The target is a PTS EIIB type-1 domain-containing protein.

Target sequence: MSTRHGNRNEEEPMADIKAADIIAALGGVDNIEEVEGCITRLRVEVEDGDLVDKAALQAAGAQAVVGGGTGWQVIVGTVADNLAQDIQDEL

Starting binder sequence: RRRRRRRRRSLLSRRGKIELIIEIIADIIDNIEFIYDILENQPASEDVEKAVNITLDDIDDSLEEIEEIIEELQ

A model of the two together, with the target as the first chain:
Amino acid sequence: MSTRHGNRNEEEPMADIKAADIIAALGGVDNIEEVEGCITRLRVEVEDGDLVDKAALQAAGAQAVVGGGTGWQVIVGTVADNLAQDIQDEL
Amino acid sequence: RRRRRRRRRSLLSRRGKIELIIEIIADIIDNIEFIYDILENQPASEDVEKAVNITLDDIDDSLEEIEEIIEELQ
């Protein structure tokens, strides 16, 4: 059976990370002060770090979550710049 | 807006390829600084270990890309 992909099946994995899910896990738009894409990670400043839900970030597709208090970095892979822009558009 | 990925790197001028290498080096430096920051400032955890490993893989990919561009310049 022939493959389902053409000769150029280097289709990038679809980003399975939705901006809305990341926003909710960060405590909602009102909690997000800044989001910046840094290659494979989101750099995030929030108002109240207690509203940041690491488990929800991982469920949304984050590969790792580091930080604490008001400063967080969420590793999401090469979609980081696009995802950061999508989040910024919602703020 | 979303940065457009260049799939036709081989179509860049020689100067364009050199500029791309410089951008990739800046990305590598940022990734190295990130690794140092989390190892110095974050408690040991599985997430820190994952973040380091993922970032190291990205650095390795960046170095491979630089090598490929250099071969195209020869």
């Amino acid at each position: 059976m022939s493959t389902r992909h053409g000769n150029r099946n280097e289709e990038e994995p679809m980003a399975d990370i939705k901006a809305a899910d990341i926003i909710a896990a960060l405590g909602g738009v009102d909690n997000i002060e800044e989001v910046e894409g840094c290659i494979t990670r989101l750099r995030v400043e929030v108002e109240d770090g207690d509203l940041v839900d690491k488990a929800a970030l991982q469920a949304a597709g984050a590969q790792a979550v580091v930080g604490g208090g008001t400063g967080w970095q969420v590793i999401v892979g090469t979609v980081a710049d696009n995802l950061a822009q999508d989040i910024q558009d919602e703020l | 807006r979303r940065r457009r990925r260049r799939r036709r790197r081989s179509l860049l001028s020689r100067r364009g390829k050199i500029e791309l290498i410089i951008e990739i080096i800046a990305d590598i430096i940022d990734n190295i600084e990130f690794i140092y920051d989390i190892l110095e400032n974050q408690p040991a955890s599985e997430d820190v270990e994952k973040a380091v490993n993922i970032t190291l893989d990205d650095i390795d990919d960046s170095l491979e890309e630089i090598e490929e561009i250099i071969e195209e310049l020869q």

All structures and binding outcomes here are computational predictions, and none comes from an experiment.

Trial 1. What is the likely effect of making D37E, Q42N and A51V together in the starting binder?

Result: Likely a large loss in binding, so the starting design stays. The variant has no reliable pose. Before the changes, binder loop residue Gln42 hydrogen bonds to the backbone of target Gly67, Ala51 in helix 3 rests against target Ile75, and Asp37 in helix 2 makes no lasting contact. A shorter Asn may fall short of Gly67, or a branched Val may crowd Ile75, but the trial cannot separate these possibilities.

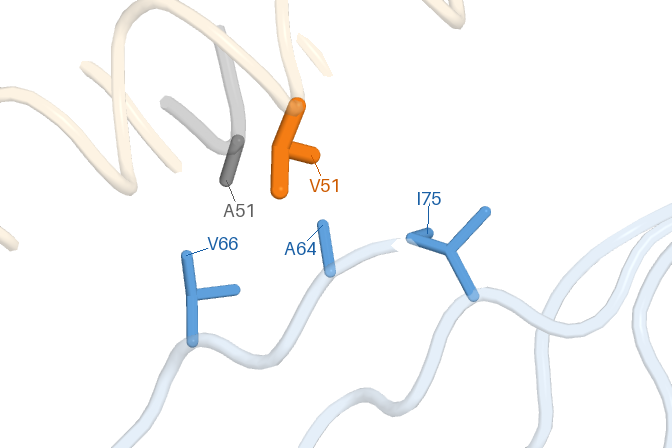
A51V is shown near target Ala64, Val66 and Ile75, with the old side chain in gray, the new one in orange and target residues in blue. Dashes in these pictures mark polar contacts in a single prediction; the text follows the consensus of the predictions, so the two can differ.

Trial 2. Do R1G, F34Y and D47S together compromise predicted binding relative to the best design so far?

Result: Yes, severely, and they are dropped. No dependable pose remains. Binder Phe34 in helix 2 originally lies against target Arg41, Val66, Gln73 and Ile75, while Asp47 in helix 3 forms a salt bridge with target Lys54 and a hydrogen bond with Gln58. Tyr brings a hydroxyl into a partly greasy patch, and Ser gives up a charge, so either could hurt. Binder Arg1 only grazes the target.

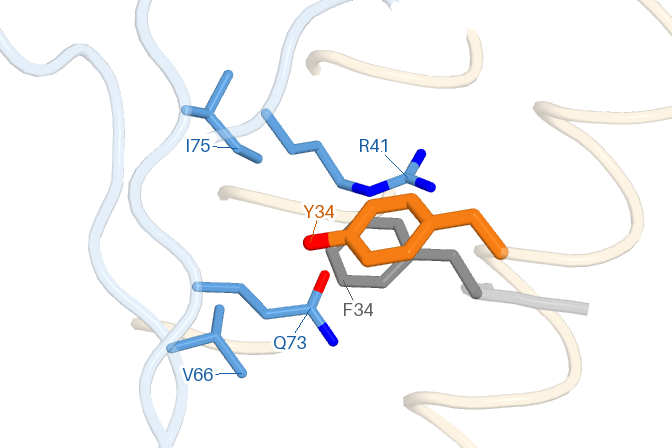
F34Y is shown with target Arg41, Val66, Gln73 and Ile75.

Trial 3. Suppose D27L is introduced alone. What happens to binding?

Result: Predicted binding decreases, and Asp27 stays. At this helix 2 position, both Asp and Leu sit against Ile39 in a target loop. Leu looks like the natural partner for Ile, and binder Asp30 even gains a salt bridge with target Arg43, so the contacts do not explain the loss.

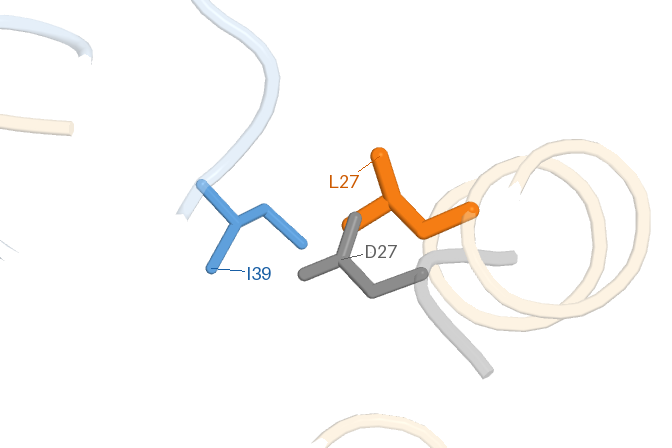
D27L is shown beside target Ile39.

Trial 4. Claim: the variant with N31W, F34Q and I38D is predicted to bind better than the best design so far. Agree or disagree?

Result: Agree, it is predicted to bind better, and all three helix 2 changes are carried forward. The pose shifts. Binder Asn31 had hydrogen bonded to target Arg41, whereas Trp31 lays its broad ring against target Ile39 and hydrogen bonds to Thr40. Gln34 gives up Phe's wider packing but touches and hydrogen bonds to Arg41. Asp38 trades Ile's contact with target Val66 for a salt bridge with Arg41.

Elsewhere, binder Lys50 gains a hydrogen bond to the backbone of target Gln63, and binder Thr55 gains one to Arg41. Binder Asp30 loses its salt bridge to Arg41, Asp47 its bond to target Gln58, and Ile54 its contact with target Ile75. The new polar partners around Arg41 plausibly help, but no single change can take the credit.

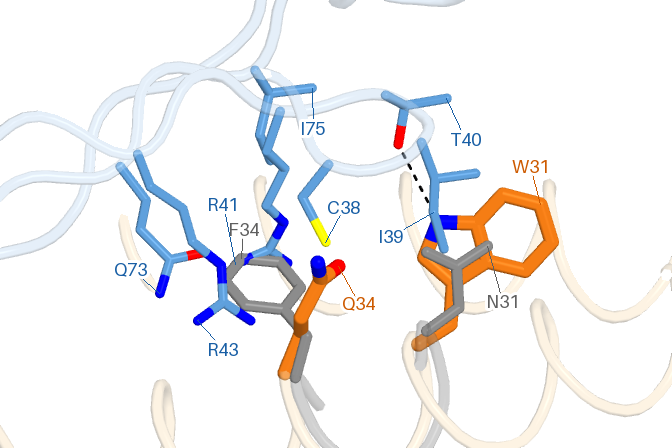
F34Q and N31W are shown among target residues including Ile39, Thr40 and Arg41.

Trial 5. Are R1P, D27Q and I54T together expected to compromise binding?

Result: Yes, predicted binding is badly compromised, and the trial 4 design stays. The variant cannot be placed with confidence. Binder Ile54 in helix 3 had leaned on target Gln63, and the smaller, more polar Thr may cover it less well. Lengthening binder residue 27 beside target Ile39 could also matter. Arg1 had no stable contact to lose.

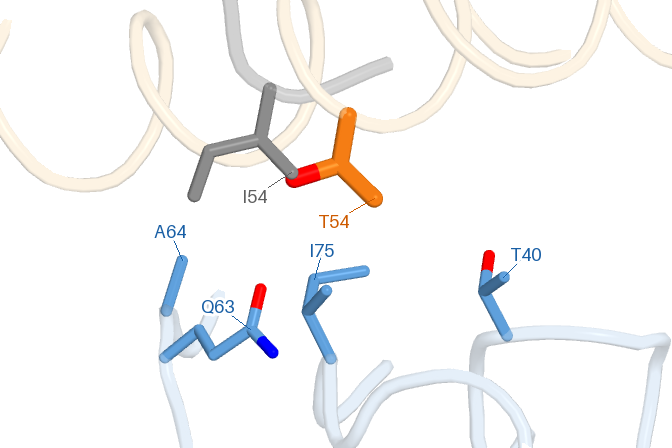
I54T is shown with target Thr40, Gln63, Ala64 and Ile75.

Trial 6. What is the likely effect of D27L now that the binder carries the trial 4 changes?

Result: Likely a large loss in binding, so Asp27 stays. The Asp had touched target Ile39, and with Leu no convincing pose emerges. Leu has now fared worse in two backgrounds, which suggests that this position prefers a polar side chain despite its hydrophobic neighbor.

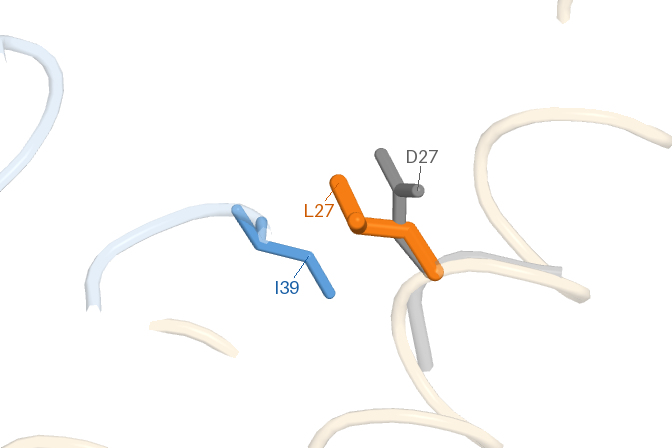
D27L is shown beside target Ile39, with the variant laid onto the earlier design's pose.

Trial 7. Does D38V compromise predicted binding relative to the best design so far?

Result: Yes, greatly, and Asp38 is kept. Val cannot make the salt bridge that binder Asp38 forms with target Arg41, and the model no longer settles on a pose. The starting design accommodated a hydrophobic Ile here, so the reliance on this charge probably belongs to the shifted arrangement.

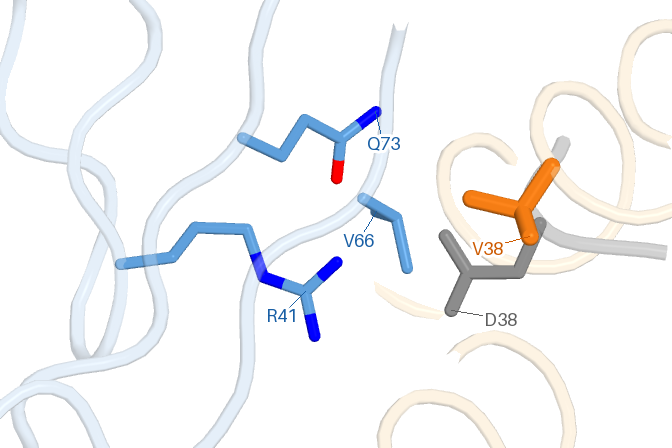
D38V is shown with target Arg41, Val66 and Gln73.

Trial 8. Suppose the binder receives E65D. What happens to binding?

Result: Predicted binding stays about where it is, and the change is not adopted. Neither Glu nor Asp at this helix 3 position makes lasting contact with the target. Shortening a side chain away from the interface while keeping its charge would be expected to matter little.

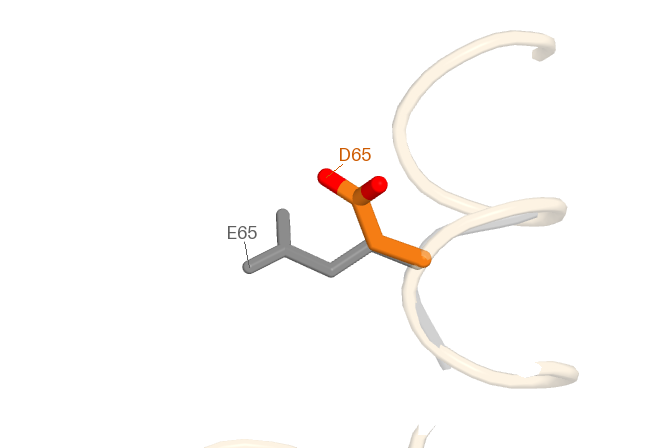
E65D is shown with no target residue close enough to be drawn.

Trial 9. Claim: the Q34F variant is predicted to bind better than the best design so far. Agree or disagree?

Result: Agree, predicted binding improves, and this becomes the best design so far. Binder Gln34 had touched and hydrogen bonded to target Arg41. The restored Phe gives up that bond but packs against both Arg41 and target Cys38. An aromatic face suits a nonpolar Cys and the flat, charged end of Arg, and it apparently outweighs the lost bond. The trial 4 gain therefore seems to have come despite F34Q.

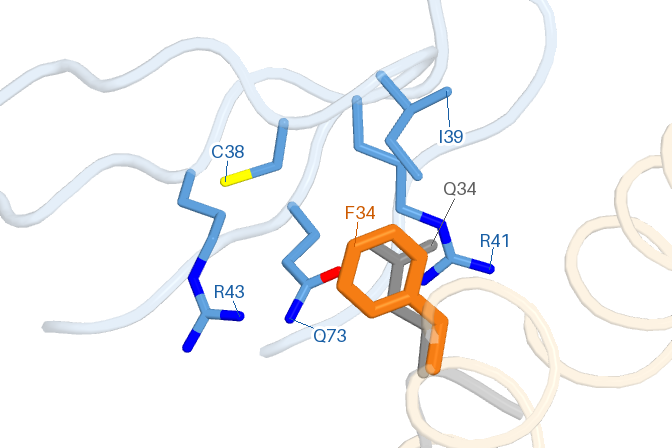
Q34F is shown among target residues including Cys38, Ile39 and Arg41.

Trial 10. Is Q42S expected to compromise binding?

Result: Yes, predicted binding weakens, so Gln42 stays. From the binder's loop, Gln reaches the backbone of target Gly67 and forms a hydrogen bond. Ser can hydrogen bond too, but it makes no persistent contact here, probably because it is too short.

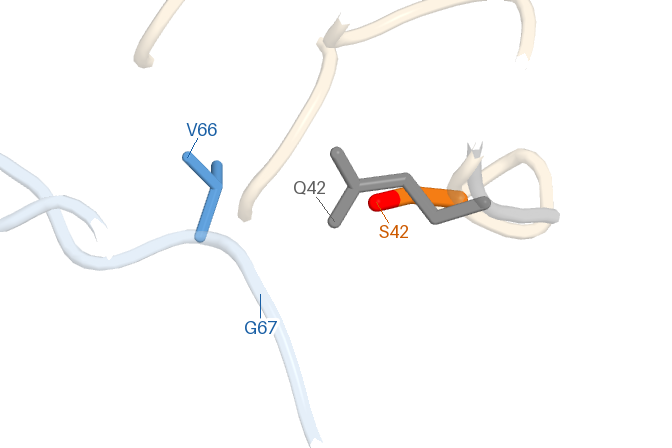
Q42S is shown with target Val66 and Gly67.

Trial 11. What is the likely effect of combining F34Y, K50H and T55Y?

Result: Likely a large loss in binding, and none of them is kept. Binder Tyr34 stays against target Arg41 but touches Ile39 in place of Cys38. In helix 3, His50 preserves Lys's hydrogen bond to the target Gln63 backbone and its contact with Ala64. Tyr55 preserves Thr's bond to Arg41 and adds packing against Arg41 and target Ile75, which binder Ile54 also touches again. These contacts do not account for so large a drop.

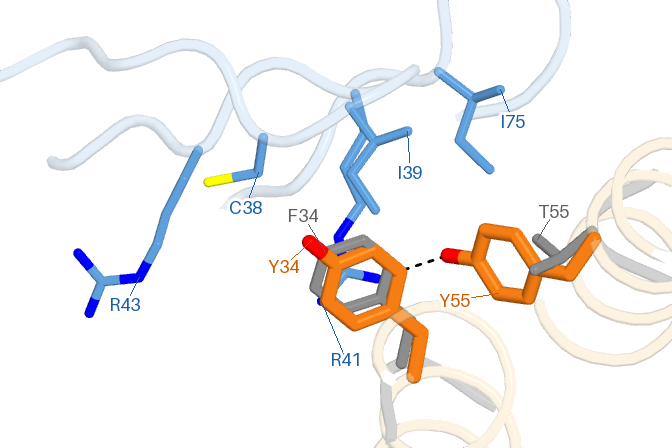
F34Y and T55Y are shown among target residues including Cys38, Ile39, Arg41 and Ile75.

Trial 12. Does K50F compromise predicted binding relative to the best design so far?

Result: Yes, heavily, and Lys50 remains. The binder's Lys lies along target Ala64 and hydrogen bonds to the Gln63 backbone, while Phe merely brushes both residues. A rigid ring with no hydrogen bond donor seems a poor substitute for a flexible chain with a charged tip.

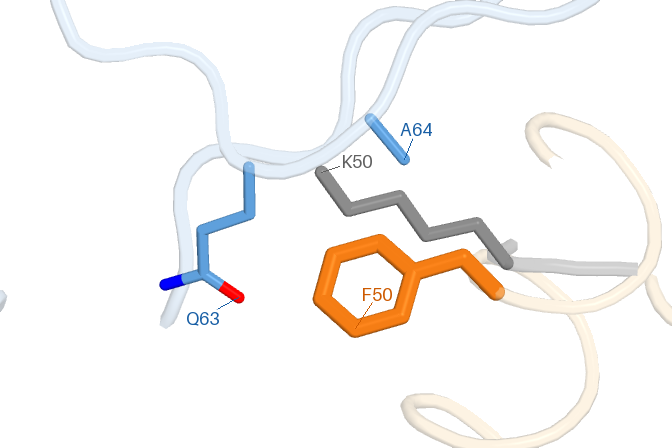
K50F is shown with target Gln63 and Ala64.

Trial 13. Suppose D27N is introduced. What happens to binding?

Result: Predicted binding holds about steady, and Asp27 is retained. Binder Asn27 touches target Ile39 just as Asp does. Set beside the Leu results, this suggests that a small polar group matters more than negative charge. Binder Lys50 also loses its bond to the target Gln63 backbone, so that bond alone may not explain the cost of K50F.

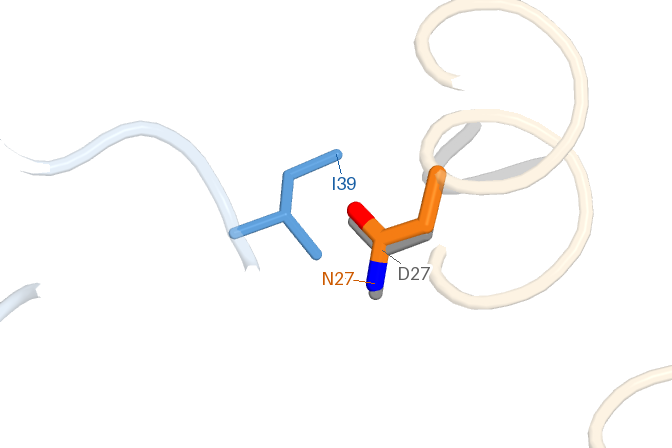
D27N is shown beside target Ile39.

Trial 14. Claim: the R1K variant is predicted to bind better than the best design so far. Agree or disagree?

Result: Disagree, the predictions are about equal, and Arg1 stays. The change keeps a positive charge at the binder's N terminus, where neither side chain engages the target consistently.

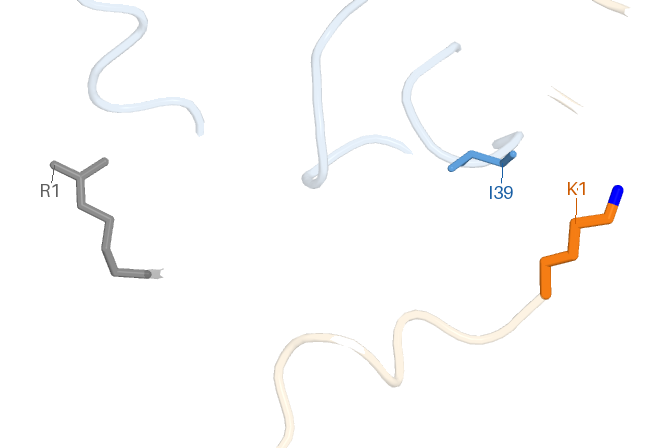
R1K is shown with target Ile39, with the old binder laid onto the new pose.

Trial 15. Are R1H, A51Y and D58G together expected to compromise binding?

Result: Yes, predicted binding falls sharply, and the changes are discarded. No trustworthy pose is found. Binder Ala51 had sat just within reach of target Arg41, Ala64, Val66 and Ile75, a space that may be too tight for Tyr. Asp58 had only grazed target Thr40, but Gly there could loosen helix 3. Arg1 had no regular partner, and the cause cannot be pinned on one change.

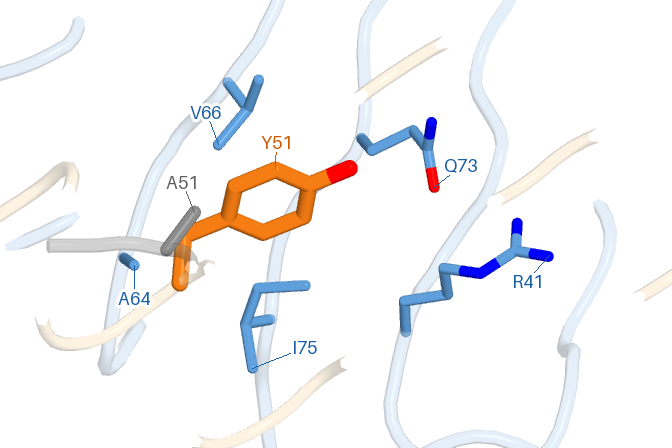
A51Y is shown among target residues including Arg41, Ala64, Val66 and Ile75.

Trial 16. What is the likely effect of R1F, D30Y and F34L together?

Result: Likely a large loss in binding, so the trial 9 design stays. In binder helix 2, Tyr30 keeps Asp's contact with target Ile39 and adds Cys38. Leu34 still meets target Arg41 but loses Phe's contact with Cys38. Position 1 remains unengaged. Losing the ring at 34 or the charge at 30 could be responsible, though neither is tested alone.

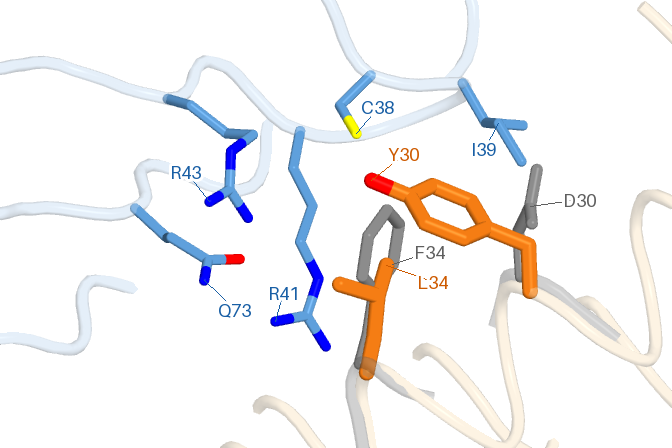
F34L and D30Y are shown among target residues including Cys38, Ile39 and Arg41.

Trial 17. Does D47Y compromise predicted binding relative to the best design so far?

Result: Yes, drastically, and Asp47 is kept. The variant has no reliable pose. Binder Asp47 pairs with Lys54 on a target helix, and Tyr removes that salt bridge while adding bulk. Either could be the cause, although the loss in trial 2, which included D47S, is consistent with a need for the charge.

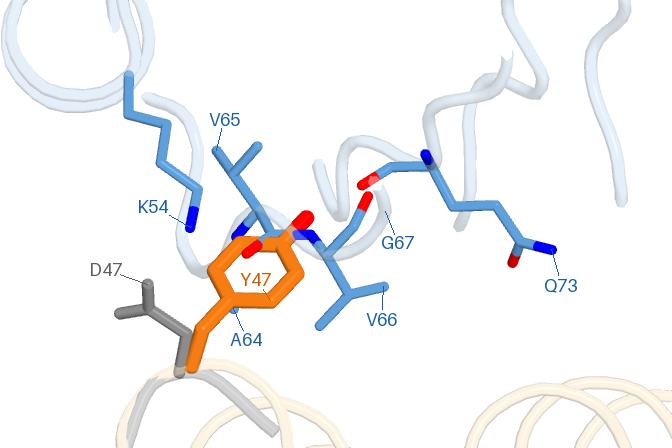
D47Y is shown near target residues including Lys54, Ala64 and Val66, with the variant laid onto the earlier design's pose.

Trial 18. Suppose D27L, F34Y and K50M are introduced together. What happens to binding?

Result: Predicted binding decreases steeply, and the changes are dropped. Binder Leu27 still touches target Ile39. Tyr34 keeps Phe's packing against target Cys38 and Arg41, and adds contact with Ile39 and a hydrogen bond to the Cys38 backbone. Met50 stays against target Ala64 but cannot make Lys's bond to the Gln63 backbone. D27L is a suspect given its earlier losses, but the other changes may contribute.

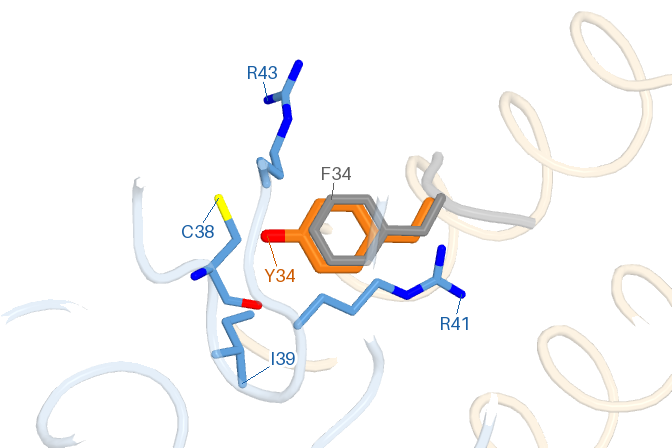
F34Y is shown with target Cys38, Ile39, Arg41 and Arg43.

The best design overall comes from trial 9. It differs from the start by N31W and I38D, has a confidently modelled interface, and is predicted to bind far better.

Final binder sequence: RRRRRRRRRSLLSRRGKIELIIEIIADIIDWIEFIYDDLENQPASEDVEKAVNITLDDIDDSLEEIEEIIEELQ

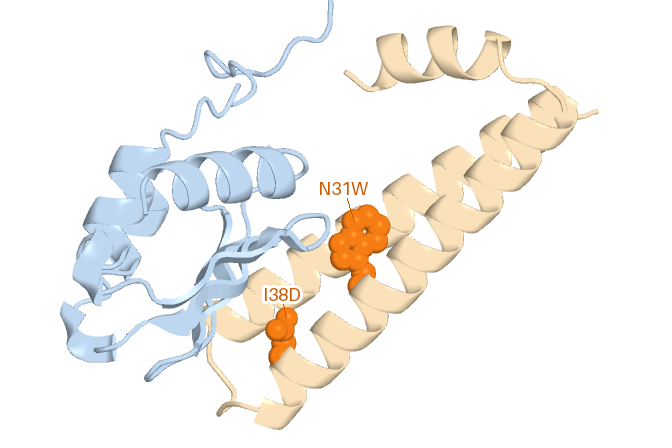
The final complex is shown with the target in pale blue, the binder in pale orange and the side chains that differ from the start as orange spheres.

The predictions favor a binder that surrounds target Arg41 with complementary groups: Asp38 for a salt bridge, Thr55 for a hydrogen bond, and Phe34 for aromatic packing that extends to target Cys38. Next to these, binder Trp31 covers target Ile39 and Thr40 and hydrogen bonds to Thr40, though its contribution is never isolated. Binder Asp27 and Asp30 also touch Ile39, and position 27 does best with a small polar residue, Asp or Asn.

Across the rest of the interface, the predictions favor an acidic binder residue 47 facing target Lys54, a Gln42 long enough to reach the target Gly67 backbone, and a flexible Lys50 along target Gln63 and Ala64. Keeping binder Ala51 small and Ile54 hydrophobic looks prudent, although that evidence comes only from combined changes.

The predictions disfavor binder Leu27, Val38, Ser42, Tyr47 and Phe50, and they prefer Phe to Gln at 34. Every variant with Tyr or Leu at 34 also fares badly, though always alongside other changes. Conservative swaps away from the interface make little predicted difference, and extra contacts from larger side chains are no guarantee of better predicted binding.